Shaping a minibinder against a pentatricopeptide repeat protein

The target is a pentatricopeptide repeat-containing protein from asterids, or possibly one domain of it: MDFKLRNFDSAPYTIWLIGLCQAGRSEEALKIFNILEECGINVSPPSCVMLIRNLCREQNLDQAMDIFLYTLEKGFMLMPRICNQLLKCLLCSQGKAKHALDLVNRMKSMGYDLDSCLHQTTKFLLRGHWNTREMENASPGQTL

The starting design is a minibinder of 77 residues: MSRRRRYRELLARLEEIAEEVRGADEERARELFREFSMAMYELVQVLKDDDEESREIFREVVEYAERVLRAIKRLLR

The site is largely helical. At its centre is the target's Trp16, with Pro12 and Tyr13 nearby and the aliphatic Ile32, Ile35 and Leu36 extending the nonpolar surface. The target's Arg25, Glu28 and Lys31 form a charged edge. The binder meets this surface mainly with its second and third helices.

All structures and binding outcomes here are computed, not measured. Each step changes the running best, which is initially the starting design, and every changed residue belongs to the binder.

Step 1 puts isoleucine in place of Ser37 and histidine in place of Phe58. Ser37, in helix 2, touches the target's Pro12 and hydrogen-bonds to its Trp16, while Phe58, in helix 3, lies against the target's Leu20, Arg25 and Glu28. The variant is predicted to bind far more loosely than the running best, and it has no reliable placement on the target. Isoleucine cannot make the serine's hydrogen bond, and histidine is more polar than phenylalanine, so either change could be responsible.

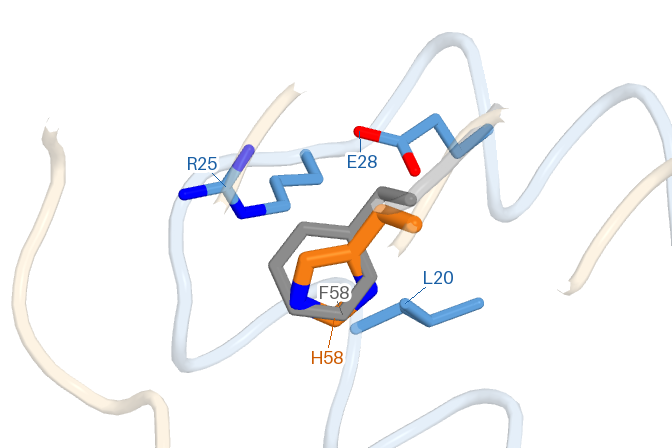
Histidine in place of Phe58 near the target's Leu20, Arg25 and Glu28, with the old side chain gray, the new one orange and target residues blue. Here and below, any dashes link polar atoms that lie close in one sampled model; the text follows the consensus of the predictions, so the two can differ.

Step 2 puts arginine in place of Val62 and methionine in place of Lys73, both in helix 3. Val62 touches the target's Glu28, Lys31 and Ile32, and Lys73 touches its Cys39. For predicted binding, the pair is very harmful, leaving no dependable model of the complex. A long, charged arginine may fit poorly in the valine's space, but its effect cannot be separated from the methionine's.

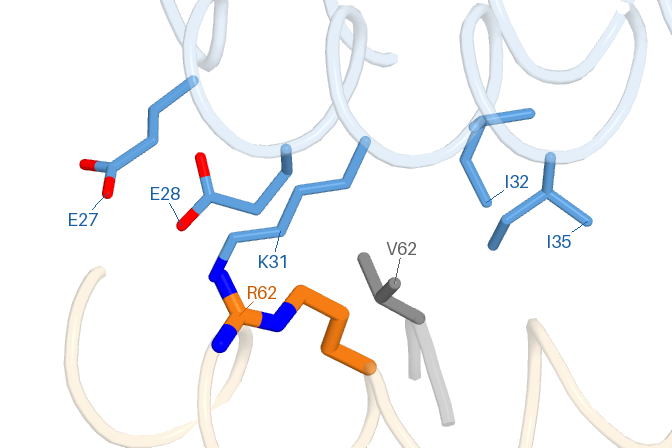
Arginine in place of Val62, overlaid on the earlier pose, near the target's Glu28, Lys31 and Ile32.

Step 3 puts lysine in place of Arg30, a helix 2 residue with no consistent target contact. In the prediction, this variant looks like neither a better nor a worse binder than the running best, and it is not kept. The lysine rests against the target's Phe8, but exchanging one flexible, positive side chain for another apparently matters little here.

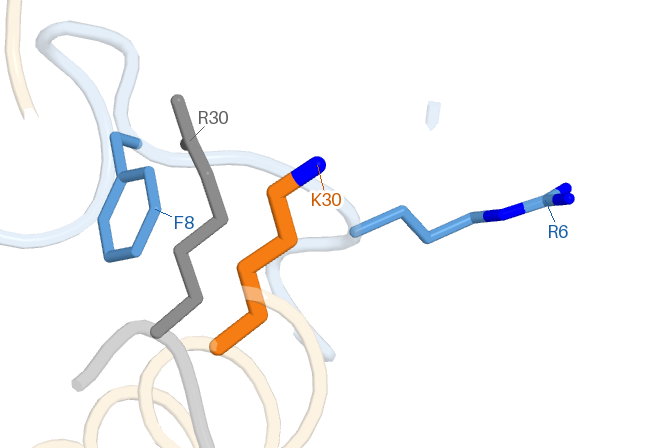
Lysine in place of Arg30, with the target's Arg6 and Phe8.

Step 4 puts leucine in place of Val68 and tyrosine in place of Leu69, neighbours in helix 3. Val68 has no regular partner on the target, whereas Leu69 sits among the target's Tyr13, Trp16, Ile35 and Leu36. The prediction is that the pair greatly reduces binding. No trustworthy pose emerges. Tyrosine may be too bulky for the leucine's enclosed position, although the change at 68 could contribute.

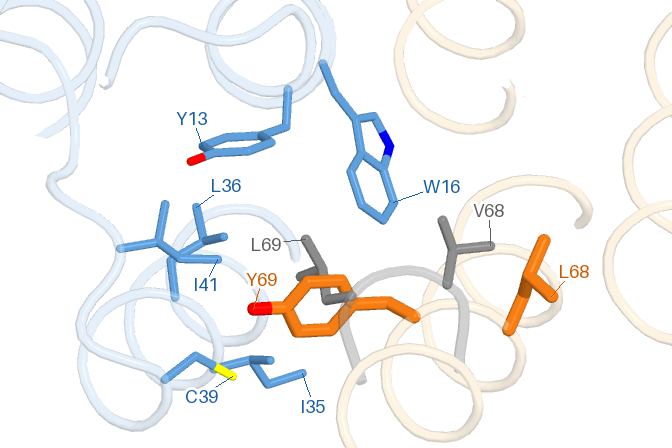
Tyrosine in place of Leu69 and leucine in place of Val68, with the target's Tyr13, Trp16, Ile35 and Leu36.

Step 5 puts tyrosine in place of Phe36, which leans on the target's Trp16 from helix 2. Computed affinity falls sharply relative to the running best, and the binder's position becomes uncertain. The only addition is a hydroxyl group, which suggests that this spot lacks either the room or the hydrogen-bond partner that a buried hydroxyl needs.

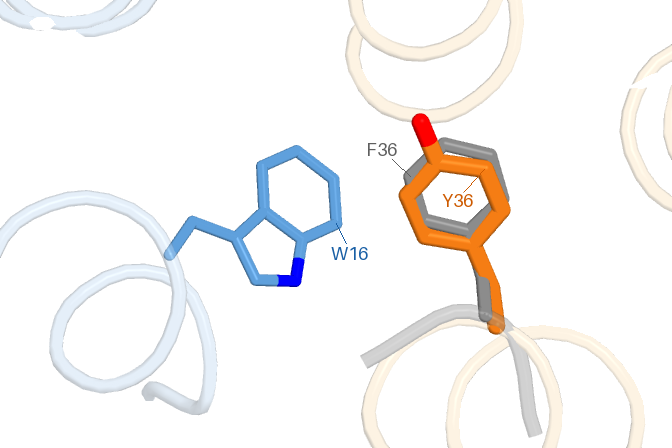
Tyrosine in place of Phe36, overlaid on the earlier pose, beside the target's Trp16.

Step 6 puts leucine in place of Phe33, a helix 2 residue touching the target's Pro12, Tyr13 and Trp16. The variant is predicted to bind far more tightly, and it becomes the running best. Leu33 keeps those partners and adds the target's Phe8. Elsewhere, the binder's Glu26, Tyr41 and Ala65 gain contacts with the target's Phe8, Gly19 and Ile32, respectively. The smaller side chain probably lets both helices settle more snugly, showing how removing bulk can extend an interface.

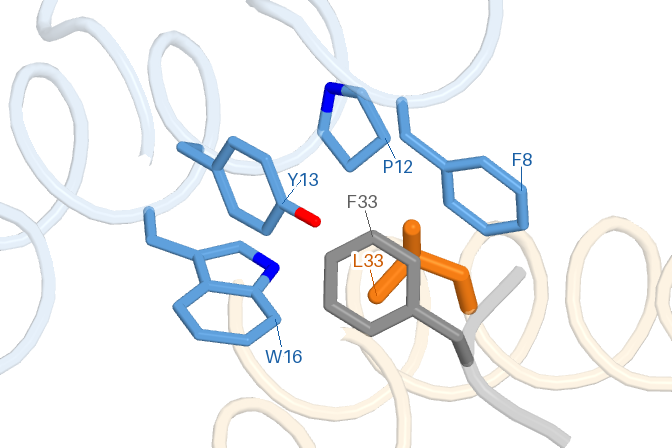
Leucine in place of Phe33, among the target's Phe8, Pro12, Tyr13 and Trp16.

Step 7 puts methionine in place of Ala65, which meets the target's Trp16 and Ile32 from helix 3. For modelled binding, the change is harmful. Met65 touches the target's Tyr13 and Ile32, the binder shifts, and its Leu33 loses the target's Pro12. New contacts form elsewhere, but the long side chain seems to lever the binder out of a more favorable position.

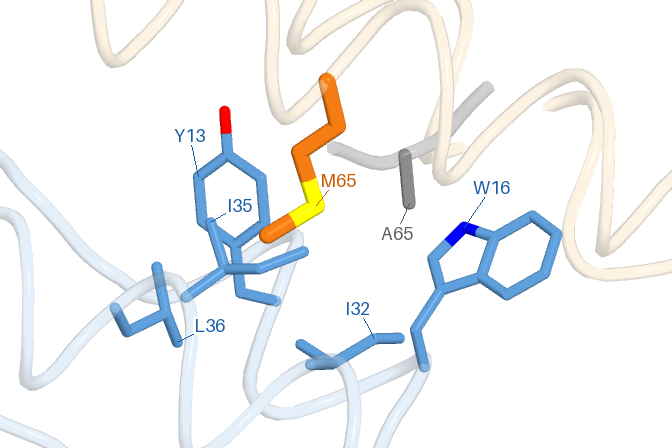
Methionine in place of Ala65, near the target's Tyr13, Trp16 and Ile32.

Step 8 puts arginine in place of Glu9 and phenylalanine in place of Val68. Glu9, in helix 1, makes no lasting target contact, while Val68 now touches the target's Trp16. The variant looks about equal to the running best in predicted binding and is set aside. Arg9 stays out of the interface and Phe68 only grazes Trp16, so the extra ring appears to go largely unused.

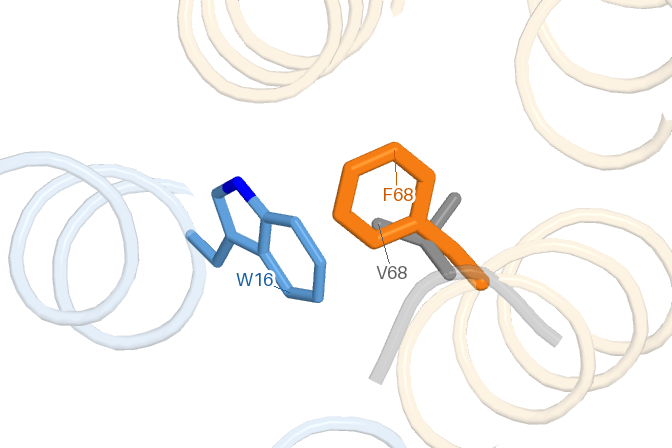
Phenylalanine in place of Val68, beside the target's Trp16.

Step 9 puts tyrosine in place of Phe58 and phenylalanine in place of Lys73. Phe58 contacts the target's Leu20, Arg25 and Glu28, and Lys73 its Cys39. The prediction is a large loss of binding. Tyr58 keeps the same partners, and Phe73 reaches the target's Leu36, Cys39 and Ile41, but the binder moves and its Leu33 parts from the target's Tyr13 and Trp16. The pair may gain packing at the edge at the expense of the centre.

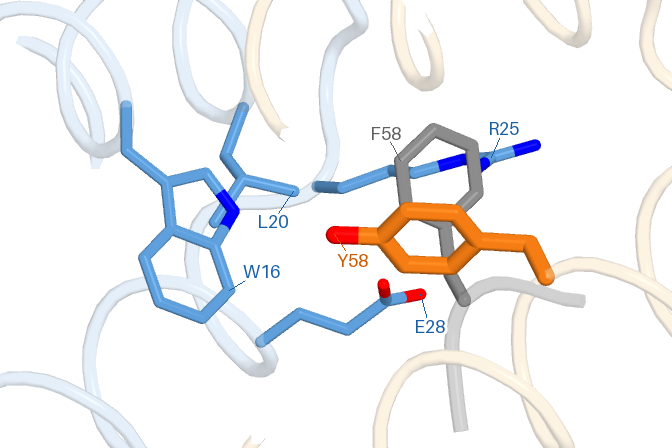
Tyrosine in place of Phe58, with the target's Trp16, Leu20, Arg25 and Glu28.

Step 10 puts phenylalanine in place of Glu26, which touches the target's Phe8 from helix 2. Predicted affinity is roughly maintained, and the running best stands. The ring contacts the target's Leu5 as well as Phe8. These lie in a loop, where added packing may be too exposed or mobile to help.

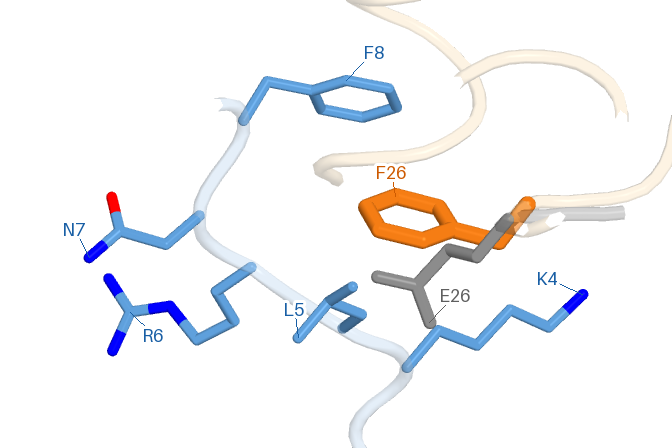
Phenylalanine in place of Glu26, beside the target's residues from Lys4 to Phe8.

Step 11 puts phenylalanine in place of Leu76, which meets the target's Phe8 from the end of helix 3. Binding is expected to be on par with the running best, so the leucine stays. Phe76 spreads over the target's Lys4, Leu5 and Phe8, again suggesting that more contact with this loop is worth little.

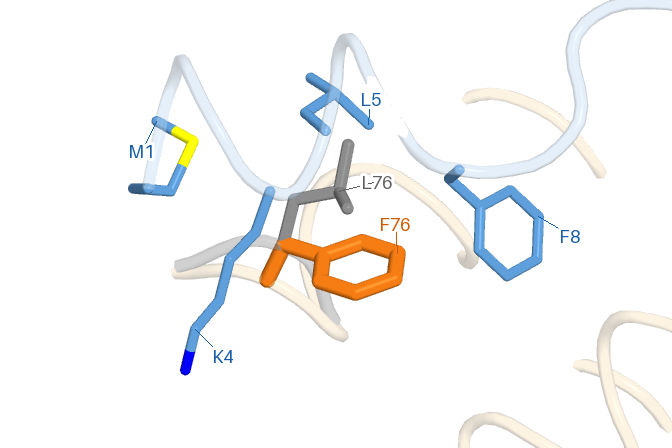
Phenylalanine in place of Leu76, with the target's Met1, Lys4, Leu5 and Phe8.

Step 12 puts tryptophan in place of Leu33 and valine in place of Leu76. Both leucines touch the target's Phe8, and Leu33 also meets its Pro12, Tyr13 and Trp16. For computed binding, the pair is severely damaging. Trp33 retains only Phe8 and Tyr13, the pose moves, and the binder loses both Phe36's packing and Ser37's hydrogen bond with Trp16. Crowding at position 33 would fit the earlier advantage of leucine over phenylalanine, though the valine may share the blame.

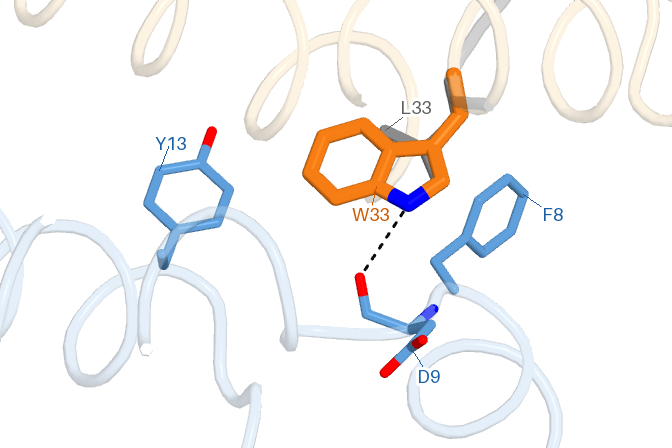
Tryptophan in place of Leu33, with the old binder overlaid on the new pose, near the target's Phe8, Asp9 and Tyr13.

Step 13 puts methionine in place of Arg55 and glutamine in place of Ala65, both in helix 3. Arg55 brushes the target's Arg25 and Glu28, and Ala65 fits against its Trp16 and Ile32. The variant looks like a far worse binder in the prediction, with no well-defined pose. Glutamine, like methionine before it, may be too large for position 65, but this step does not isolate it.

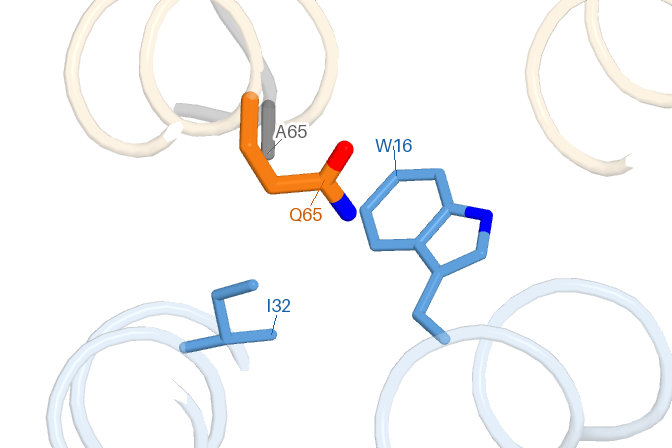
Glutamine in place of Ala65, overlaid on the earlier pose, with the target's Trp16 and Ile32.

Step 14 puts tyrosine in place of Phe58 on its own, against the target's Leu20, Arg25 and Glu28. The prediction is essentially no effect on binding, and phenylalanine is retained. Tyrosine keeps the same contacts, its hydroxyl presumably tolerated at this polar edge. The loss in step 9 therefore points to Phe73, either alone or in combination with Tyr58.

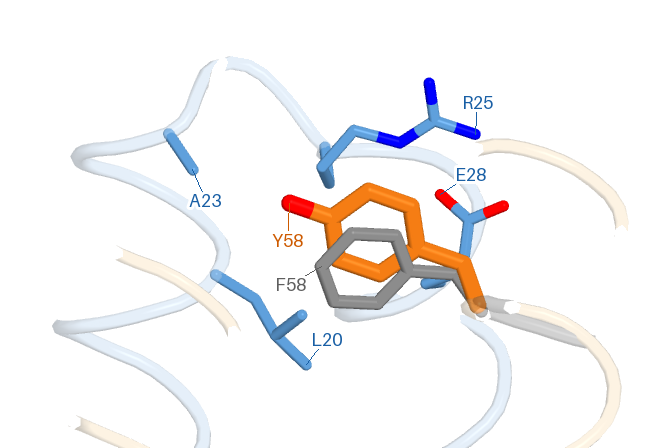
Tyrosine in place of Phe58, with the target's Leu20, Ala23, Arg25 and Glu28.

Step 15 puts methionine in place of Leu69, amid the target's Tyr13, Trp16, Ile35 and Leu36. Modelled affinity drops steeply from that of the running best, and the binder cannot be placed reliably. Since methionine is also nonpolar and similar in volume, the position seems to depend on shape, favoring a compact, branched side chain.

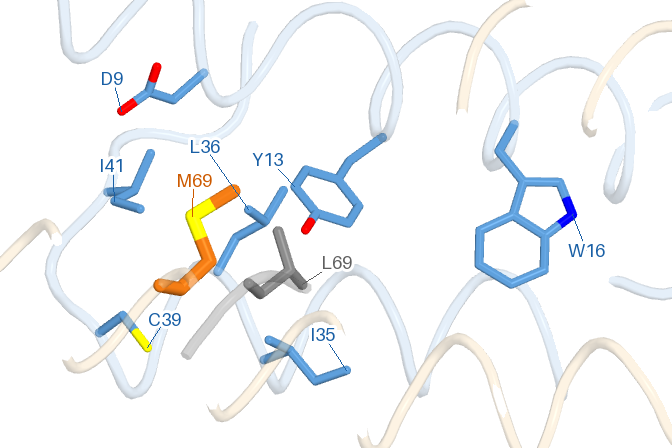
Methionine in place of Leu69, among the target's Tyr13, Trp16, Ile35 and Leu36.

Step 16 puts histidine in place of Arg55 and tryptophan in place of Ile72. Arg55 lightly contacts the target's Arg25 and Glu28, while Ile72, further along helix 3, rests on its Phe8. The variant is predicted to bind more loosely than the running best. His55 hydrogen-bonds to Arg25, but Trp72 only skims the target's Tyr13, and the binder's Leu33 and Ser37 lose the target's Tyr13 and Pro12, respectively. The disturbed central packing may outweigh the new bond.

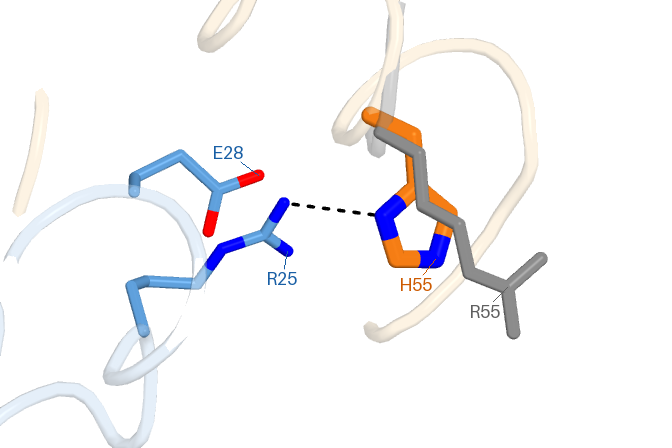
Histidine in place of Arg55, beside the target's Arg25 and Glu28.

Step 17 puts isoleucine in place of Leu69 and glutamine in place of Leu76. Leu69 touches the target's Tyr13, Trp16, Ile35 and Leu36, and Leu76 its Phe8. For predicted binding, the pair is beneficial, and both changes join Leu33 in the running best. Ile69 trades Tyr13 for the target's Cys39, while Gln76 makes faint contact with the target's Leu5 and Ile41. Isoleucine preserves a compact, branched shape, and glutamine may suit the exposed helix end, but neither can be credited alone.

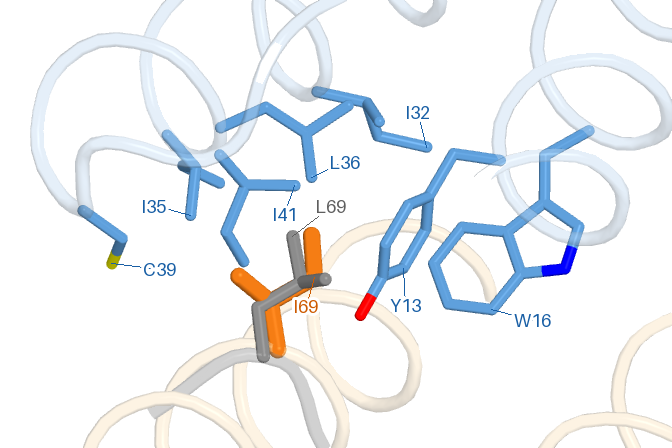
Isoleucine in place of Leu69, with the target's Tyr13, Trp16, Ile35, Leu36 and Cys39.

Step 18 puts valine in place of Ile72, which lies against the target's Phe8. The variant looks neither stronger nor weaker in predicted binding and is not adopted. Val72 just reaches the target's Tyr13, and the binder's Ser37 picks up the target's Ile15. Contact between position 72 and Phe8 appears dispensable.

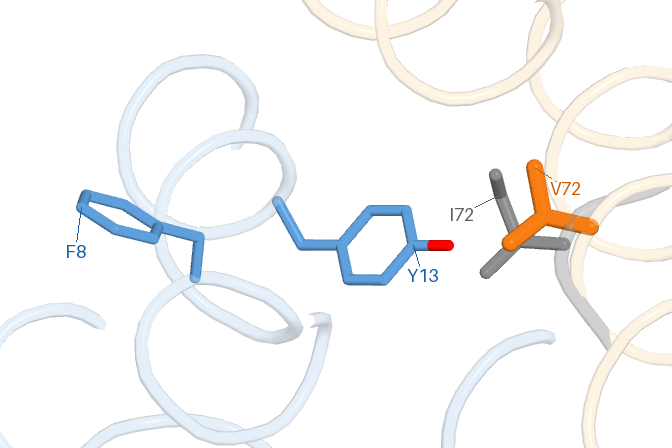
Valine in place of Ile72, near the target's Phe8 and Tyr13.

The best design overall comes from step 17 and carries Leu33, Ile69 and Gln76. It is predicted to bind far better than the starting design, with a confidently modelled interface.

Its sequence is: MSRRRRYRELLARLEEIAEEVRGADEERARELLREFSMAMYELVQVLKDDDEESREIFREVVEYAERVIRAIKRLQR

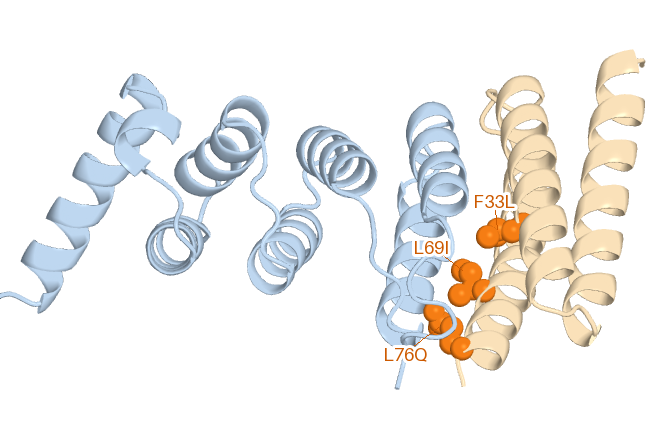
The whole final complex, with the target pale blue, the binder pale orange and the side chains that differ from the start as orange spheres.

Against this target, the predictions favor a close fit around its Trp16. On the binder's helix 2, that means leucine rather than an aromatic ring at 33 and phenylalanine rather than tyrosine at 36, with the hydrogen-bonding Ser37 retained. On helix 3, they favor a small residue at 65 and a branched aliphatic one at 69, and accept phenylalanine or tyrosine at 58. Val62 and Lys73 are worth keeping, although the evidence for them, as for Ser37, comes from paired changes. The binder's Met40, Tyr41 and Val44 also line the interface, and its Asp50 and Arg70 form salt bridges with the target's Arg25 and Glu38, but no step tests these positions.

Extra packing on the target's loop around Phe8 earns little in the predictions. They disfavor methionine at 69, long side chains at 65, and bulky changes that win contacts at the rim while disturbing the binder's fit against the target's Pro12, Tyr13 and Trp16.